A nanobody against the helix and strand face of an L7Ae family protein

The surface this nanobody covers is made of a helix, a neighboring strand and the loop that joins them, with side chains from both ends of the protein close by. It belongs to a ribosomal protein L7Ae/L30e/S12e/Gadd45 domain-containing protein from a Tissierellia bacterium. Every structure and outcome below comes from computer modelling, and none has been checked in the lab.

Target sequence: MNSGEVWKTKVLSLLGFAAKSGNLVTGSFAVDRALKEGSIDLLLFSEETSKKTIASFLHQRDLPSAVLTDSATMSKLTGVSNRHVFAVKRGKLAEAMIKEISRR

Starting nanobody: QVQLVESGGGVVQTGDSLMLSCTVSGHTSNINSMGWFRQTPRKQREFVAAIRVSDGSAIYGNSVKGRFTVSRDNAKNMVYLRMNSLKPEDTAVYFCAVRKVYSDLTTDPDDYYYWGQGTQVTVSS

Co-folded model of the target and the binder:
Amino acid sequence: MNSGEVWKTKVLSLLGFAAKSGNLVTGSFAVDRALKEGSIDLLLFSEETSKKTIASFLHQRDLPSAVLTDSATMSKLTGVSNRHVFAVKRGKLAEAMIKEISRR
Amino acid sequence: QVQLVESGGGVVQTGDSLMLSCTVSGHTSNINSMGWFRQTPRKQREFVAAIRVSDGSAIYGNSVKGRFTVSRDNAKNMVYLRMNSLKPEDTAVYFCAVRKVYSDLTTDPDDYYYWGQGTQVTVSS
């Protein structure tokens, strides 16, 4: 992680907390379902997420979103492998992450 | 939901300068970056320039580096393309586009989700 990506370091730390606290939805099918339920405030993608996949989620809901880092790093932080699409549930963690993304 | 309107196109001579503007309206929340692309008949869209809304950092296509400058006015939701030292090869329809995902700037038109209808720039020899 280089010095030009301080916001990513902060958001990635919060991602780990979201995963541990049950505030993270992982995987395209689960995220699609959660978006329809309306309890999601933030979308996050790995660097490997296809452009088509990103577009399909953004057109569903106009939510804050970011591409964070490679899939391997995201797997290490979240404890799930081979996932590229993540959603953060409404709450204090989503608010904190959105604040860090928007500060840049 | 998001409307983009380009203006400032026209017919100019080789060596002239021209400034294009793009006004973004409607649901403008979560716009992260804005870009300019251009297209001639029967060709793929060519990346021209992109700018990050938050800090004004920019990237340029190789064919326009040093001649074109992209800038933005966040308060007005506008993006501009100043084109200097125009050449006949710059003749094209110019499109502005926006991206609503926070990420590194990108040259790929498939990463931009909303597009204007375009403005024609014609550079005569």

Numbering runs sequentially along each chain, with no antibody scheme. In the starting model, the binder's CDR3 loop lies against target strand residues S65 to V67 and helix residues K51, A55 and L58, while CDR1 reaches the target loop at D62 and P64. All swaps are in the binder. Each mutant is built on, and compared with, the best design so far, which we call the incumbent.

1. If S29Y/R99F/V101L is made, binding to the target is predicted to be poorer. In the starting design, S29 in CDR1 hydrogen-bonds to target D62, while in CDR3 R99 grazes target V67 and V101 rests against target L58 and A66. The mutant has no reliable pose, so its contacts cannot be read and no single swap can be blamed. The starting design remains the incumbent.

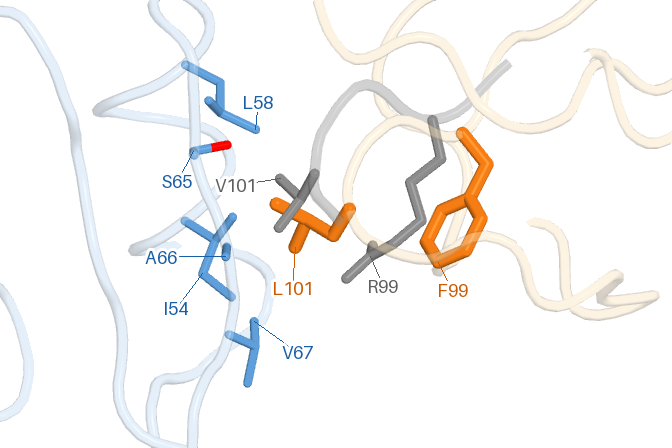
V101L and R99F near target I54, L58 and S65 to V67, with old side chains in gray, new ones in orange and target residues in blue. The close-ups each come from a single predicted structure, whose polar contacts are dashed; some don't hold up in repeat predictions, and the text doesn't count them.

2. The predicted effect of Y102I/D110E/Y113Q, all in CDR3, is favorable for binding. Like the tyrosine, I102 sits against target W7, A66, I101 and R104 and pairs its backbone with target S65 and V67. It gives up a hydrogen bond to target R104 but adds packing on S65. The longer E110 lies against target K51, which D110 only brushed. Q113 keeps the contacts with target A55 and L58 and adds a backbone hydrogen bond with H59.

Elsewhere, binder N32 gains a hydrogen bond to target R104, and binder V101 trades target L58 for F45 and I54. The loop seems to settle differently, though the credit cannot be divided. All three swaps carry forward.

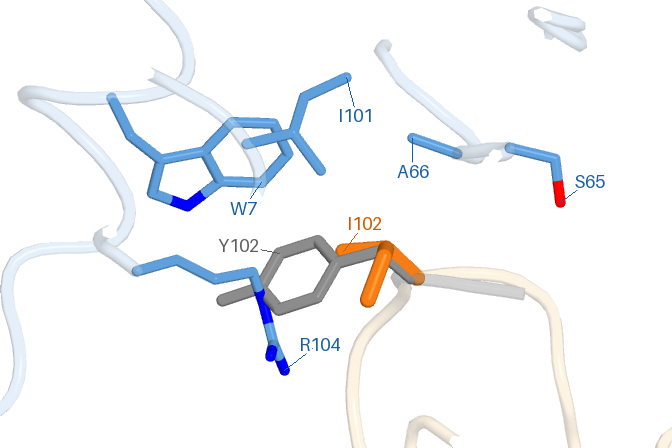
Y102I among target W7, S65, A66, I101 and R104.

3. For the R99I mutant, the interface is predicted to bind worse. Neither arginine nor isoleucine holds a lasting contact with the target from this CDR3 position, so the contacts do not explain the drop. The incumbent stays.

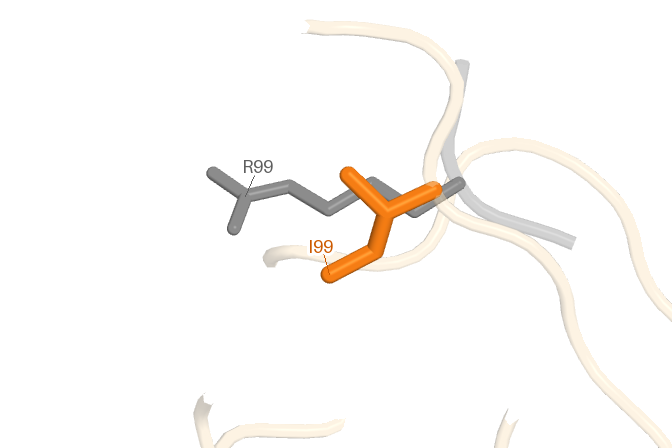
R99I, with no target residue near enough to draw.

4. Against this target, S29I/D108S/Y114F is predicted to be unfavorable. Isoleucine cannot make the side-chain hydrogen bond that S29 makes to target D62, and S108 loses the aspartate's salt bridge to target K51. F114 lies against target H59 just as the tyrosine does. Binder N30 also loses its hydrogen bond to D62, and binder V101 slips off target F45 and S65. Weaker polar anchoring on both sides of the site is a plausible cause, and the mutant is dropped.

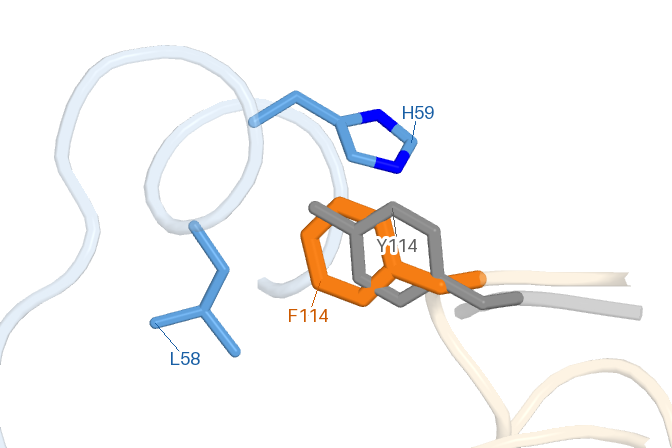
Y114F beside target L58 and H59.

5. With M34V/R99I/S103R, binding is expected to be better. Positions 34, in CDR1, and 99 make no lasting target contact before or after. R103 keeps the serine's contact with target V67, although it brings a positive charge near target K51, and binder V101 regains target L58. That restored nonpolar contact may help. Since R99I did worse alone, the gain probably comes from the other swaps or from the combination. All three enter the incumbent.

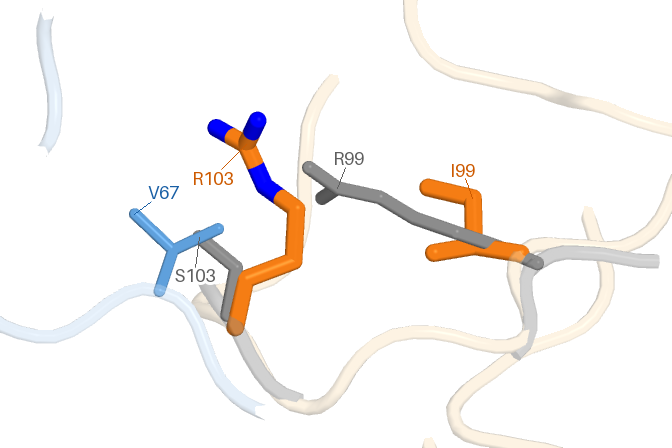
S103R and R99I, shown with target V67.

6. The computed effect of I102V/D108V/D111Y is strongly unfavorable for binding. It shortens the side chain that nestles against target W7 and I101, and removes the aspartates that form salt bridges with target K51. No dependable pose emerges. Lost packing, lost charge pairing or both could be responsible, and the incumbent stands.

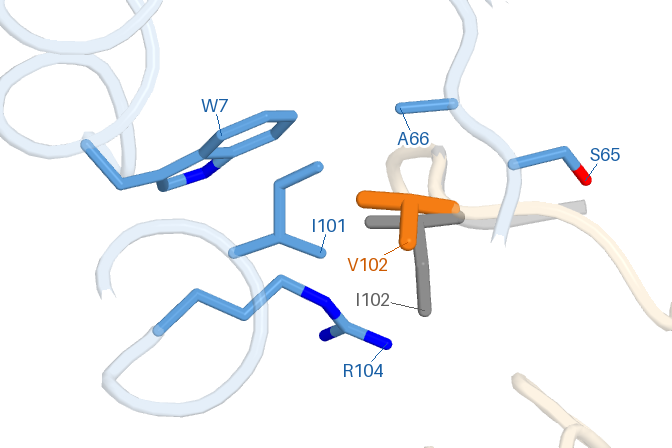
I102V laid onto the incumbent's pose, with target W7, S65, A66, I101 and R104.

7. The I102Q/D108Q/Q113L mutant is predicted to bind far worse. It puts a polar amide into the largely nonpolar spot around binder position 102, neutralizes an acid paired with target K51, and replaces the glutamine lying on target A55 and L58. The model finds no convincing pose, so these remain suspects only. Nothing is kept.

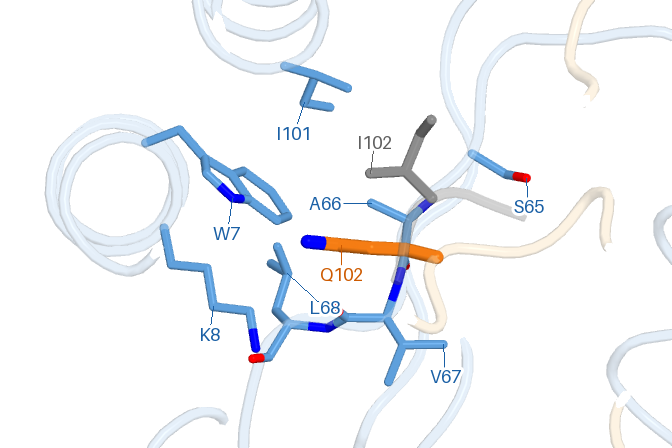
I102Q laid onto the incumbent's pose, with target residues including W7, A66, V67 and I101.

8. H27Y, in CDR1, comes out as unfavorable in the prediction. The histidine leans on target D62, whereas the tyrosine only skims it. The smaller ring may simply fit this loop better, and H27 stays.

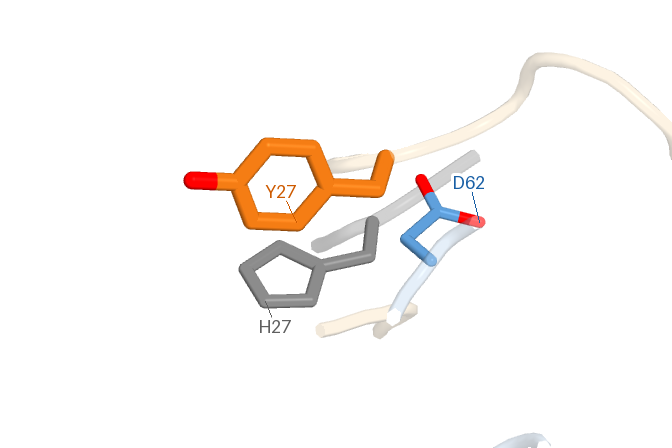
H27Y next to target D62.

9. If I102G is made, binding is predicted to be much poorer. The isoleucine contacts target W7, S65, A66, I101 and R104, and its backbone pairs with the target strand. Glycine could in principle make the same backbone bonds, yet the mutant has no trustworthy pose. This single swap suggests that the pairing needs a side chain to fill the adjoining space and steady the loop. I102 is retained.

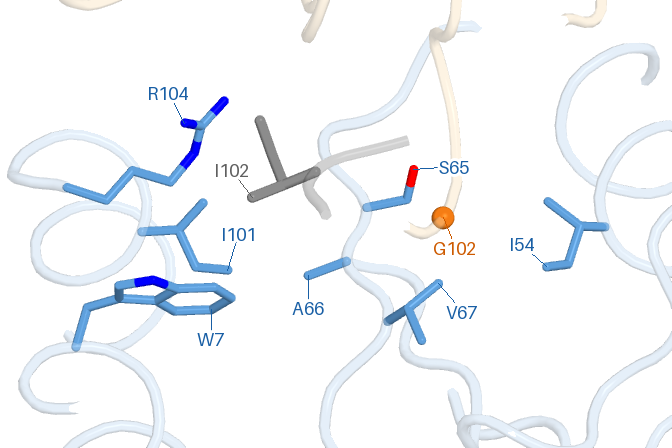
I102G laid onto the incumbent's pose, with target residues including W7, A66, I101 and R104.

10. V101F has a strongly unfavorable predicted effect on binding. The binder's valine is tucked between helix and strand, touching target F45, I54, L58, S65 and A66. Phenylalanine is nonpolar too, but much larger, and the mutant yields no reliable pose. The pocket probably lacks room for a ring, and the valine stays.

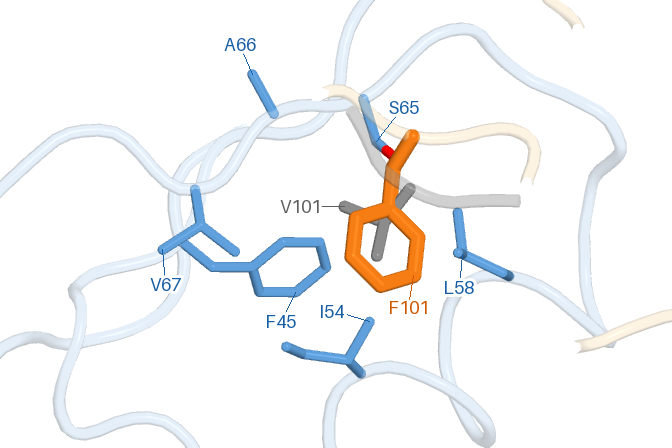
V101F among target F45, I54, L58 and S65 to V67.

11. For the R52E mutant, the modelled interface binds better. The arginine, in CDR2, sits close to target R104, placing like charges together. Glutamate makes only glancing contact with R104 and forms no salt bridge, so relief of repulsion is the likeliest explanation. R52E joins the incumbent.

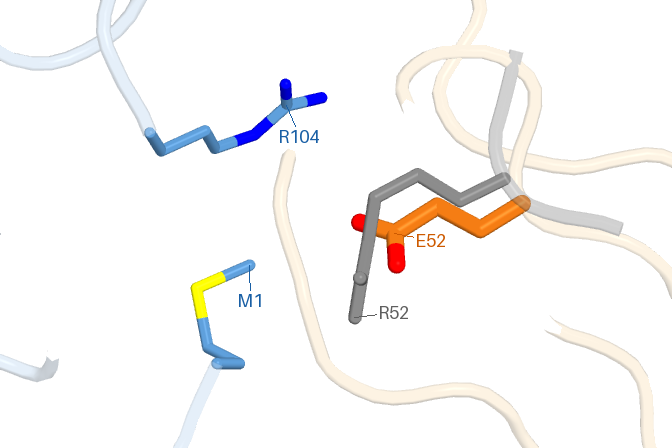
R52E near target M1 and R104.

12. S29E/N30K/D108L is predicted to be highly unfavorable against the target. By now S29 only brushes target D62, but N30 hydrogen-bonds to it and rests on P64, and D108 pairs with target K51. The mutant replaces those partners and puts an acid near the acidic D62. With no credible pose to inspect, the three effects cannot be separated. The incumbent holds.

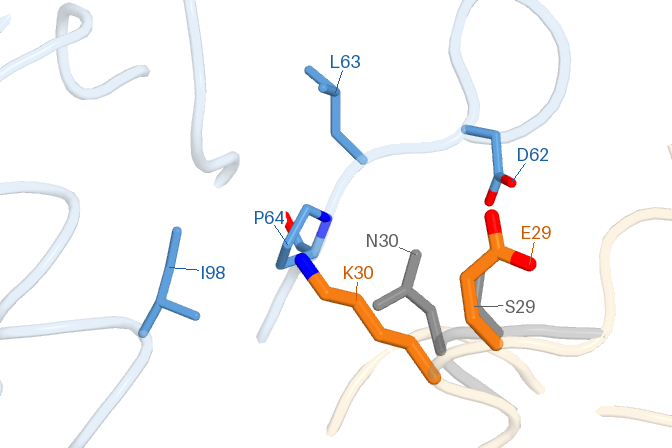
N30K and S29E laid onto the incumbent's pose, with target D62, L63, P64 and I98.

13. With I102F, binding is expected to be poorer. Phenylalanine preserves the backbone pairing with target S65 and V67 and still contacts target A66, I101 and R104, but it loses the isoleucine's packing on W7 and S65. A branched aliphatic side chain seems to suit this spot better than a flat ring, which also fits the earlier move away from tyrosine. I102 stays.

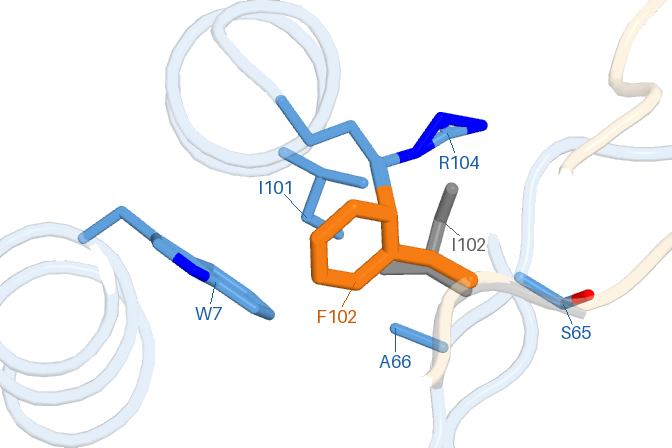
I102F among target W7, S65, A66, I101 and R104.

14. The predicted effect of N32E, in CDR1, is strongly unfavorable for binding. The asparagine now makes only light contact with target R104. An acid might look like a natural partner for that arginine, but the mutant has no dependable pose. So small a contact does not explain so large a loss, though crowding of negative charge with binder E52 is one possibility. N32 is kept.

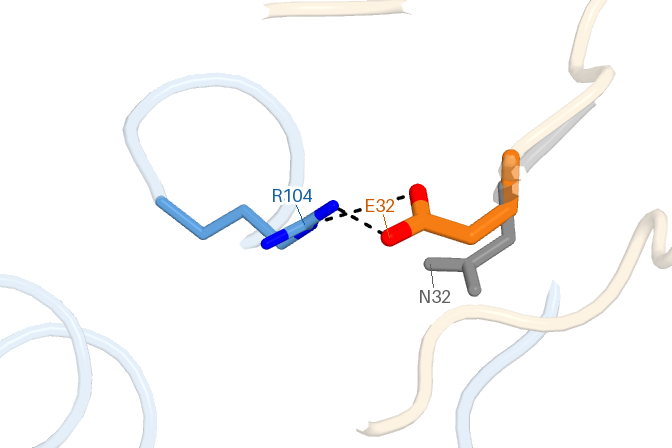
N32E beside target R104.

15. The V101L mutant is predicted to bind far worse. Leucine still touches target F45, I54, S65 and A66, but exchanges L58 for V67. Farther away, binder N30 loses its hydrogen bond to target D62, Q113 leaves target A55, and Y114 leaves target H59. A little extra bulk appears to shift the whole binder, in keeping with the phenylalanine result. Valine remains.

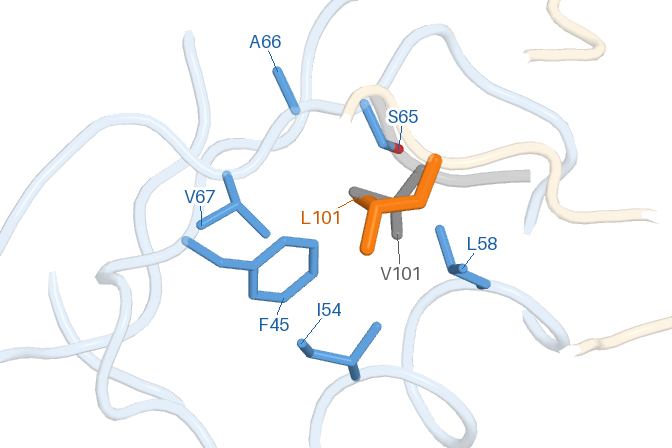
V101L among target F45, I54, L58 and S65 to V67.

16. Against the target, S29P/E110S/Y114F is computed to be very unfavorable. P29 loses the serine's slight contact with target D62, S110 hydrogen-bonds to target K51 where the glutamate lay against it, and F114 stays on target H59. Binder Q113 even gains a backbone hydrogen bond with H59. These changes do not account for the size of the drop. Proline may distort CDR1, or the charge near K51 may be missed. The mutant is set aside.

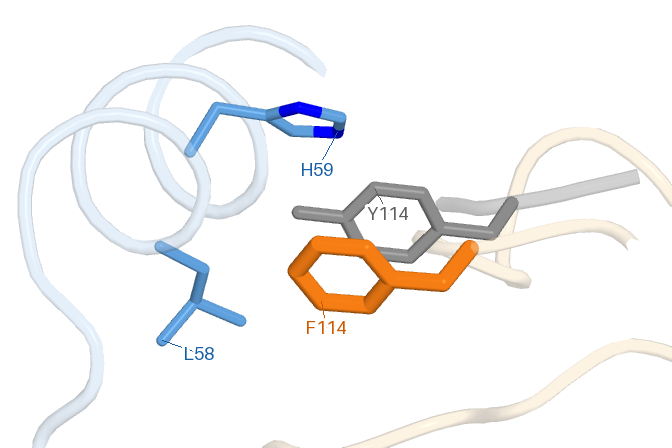
Y114F beside target L58 and H59.

17. If D104P is made, binding is predicted to be better. Neither residue at this CDR3 position holds a lasting target contact. Elsewhere, binder Q113 gains the backbone hydrogen bond with target H59, and I102 loses its packing on target S65 while keeping its backbone pairing. The same H59 bond appears in the previous mutant, so it is not enough as an explanation. Proline may stiffen the loop in a useful shape. The swap is kept.

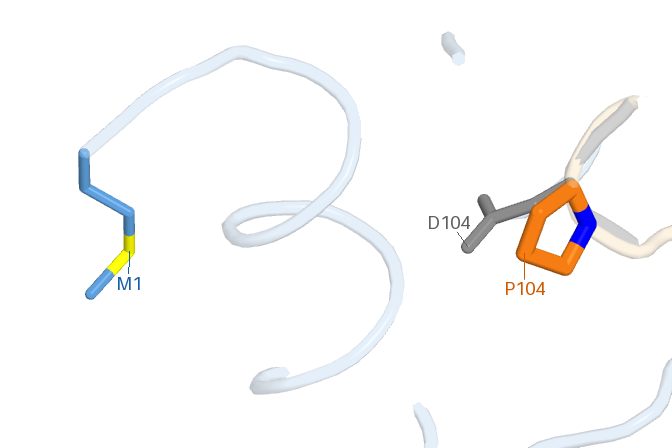
D104P, shown with target M1.

The best design overall carries M34V/R52E/R99I/Y102I/S103R/D104P/D110E/Y113Q. It is predicted to bind far better than the starting nanobody, and its interface is modelled with confidence.

Final nanobody: QVQLVESGGGVVQTGDSLMLSCTVSGHTSNINSVGWFRQTPRKQREFVAAIEVSDGSAIYGNSVKGRFTVSRDNAKNMVYLRMNSLKPEDTAVYFCAVIKVIRPLTTDPEDYQYWGQGTQVTVSS

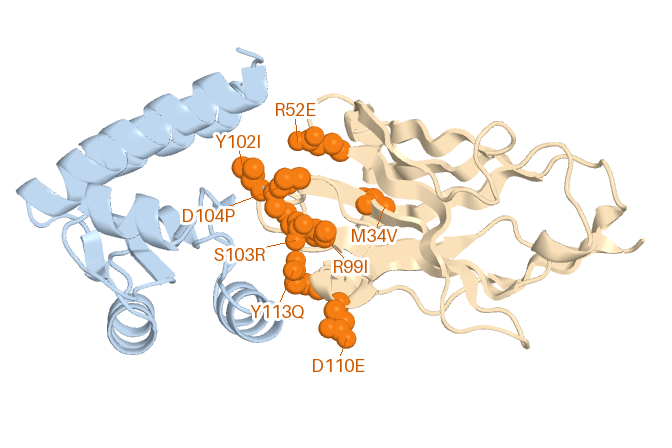
The final complex, with the target in pale blue, the binder in pale orange and side chains that differ from the start as orange spheres.

The predictions favor a binder whose CDR3 pairs its backbone with target S65 and V67 and presents closely fitted nonpolar side chains. At binder position 101 they favor valine, in the pocket of target F45, I54, L58 and A66, and leucine and phenylalanine both appear too large. At binder position 102 they favor isoleucine, against target W7 and I101. Phenylalanine there is predicted to be worse, and glycine far worse.

Around that core, the favored design meets target K51 with the acids D108, E110 and D111. Every mutant that removes one fares worse, though always alongside other swaps. Target D62 is met by binder H27, a hydrogen bond from N30 and a salt bridge from K100, while binder Q1, Q113 and Y114 cover the helix around target L58 and H59. Proline is favored at binder position 104, just off the interface. Near target R104, the predictions favor glutamate over arginine at binder position 52, but an acid at position 32 as well is something to avoid.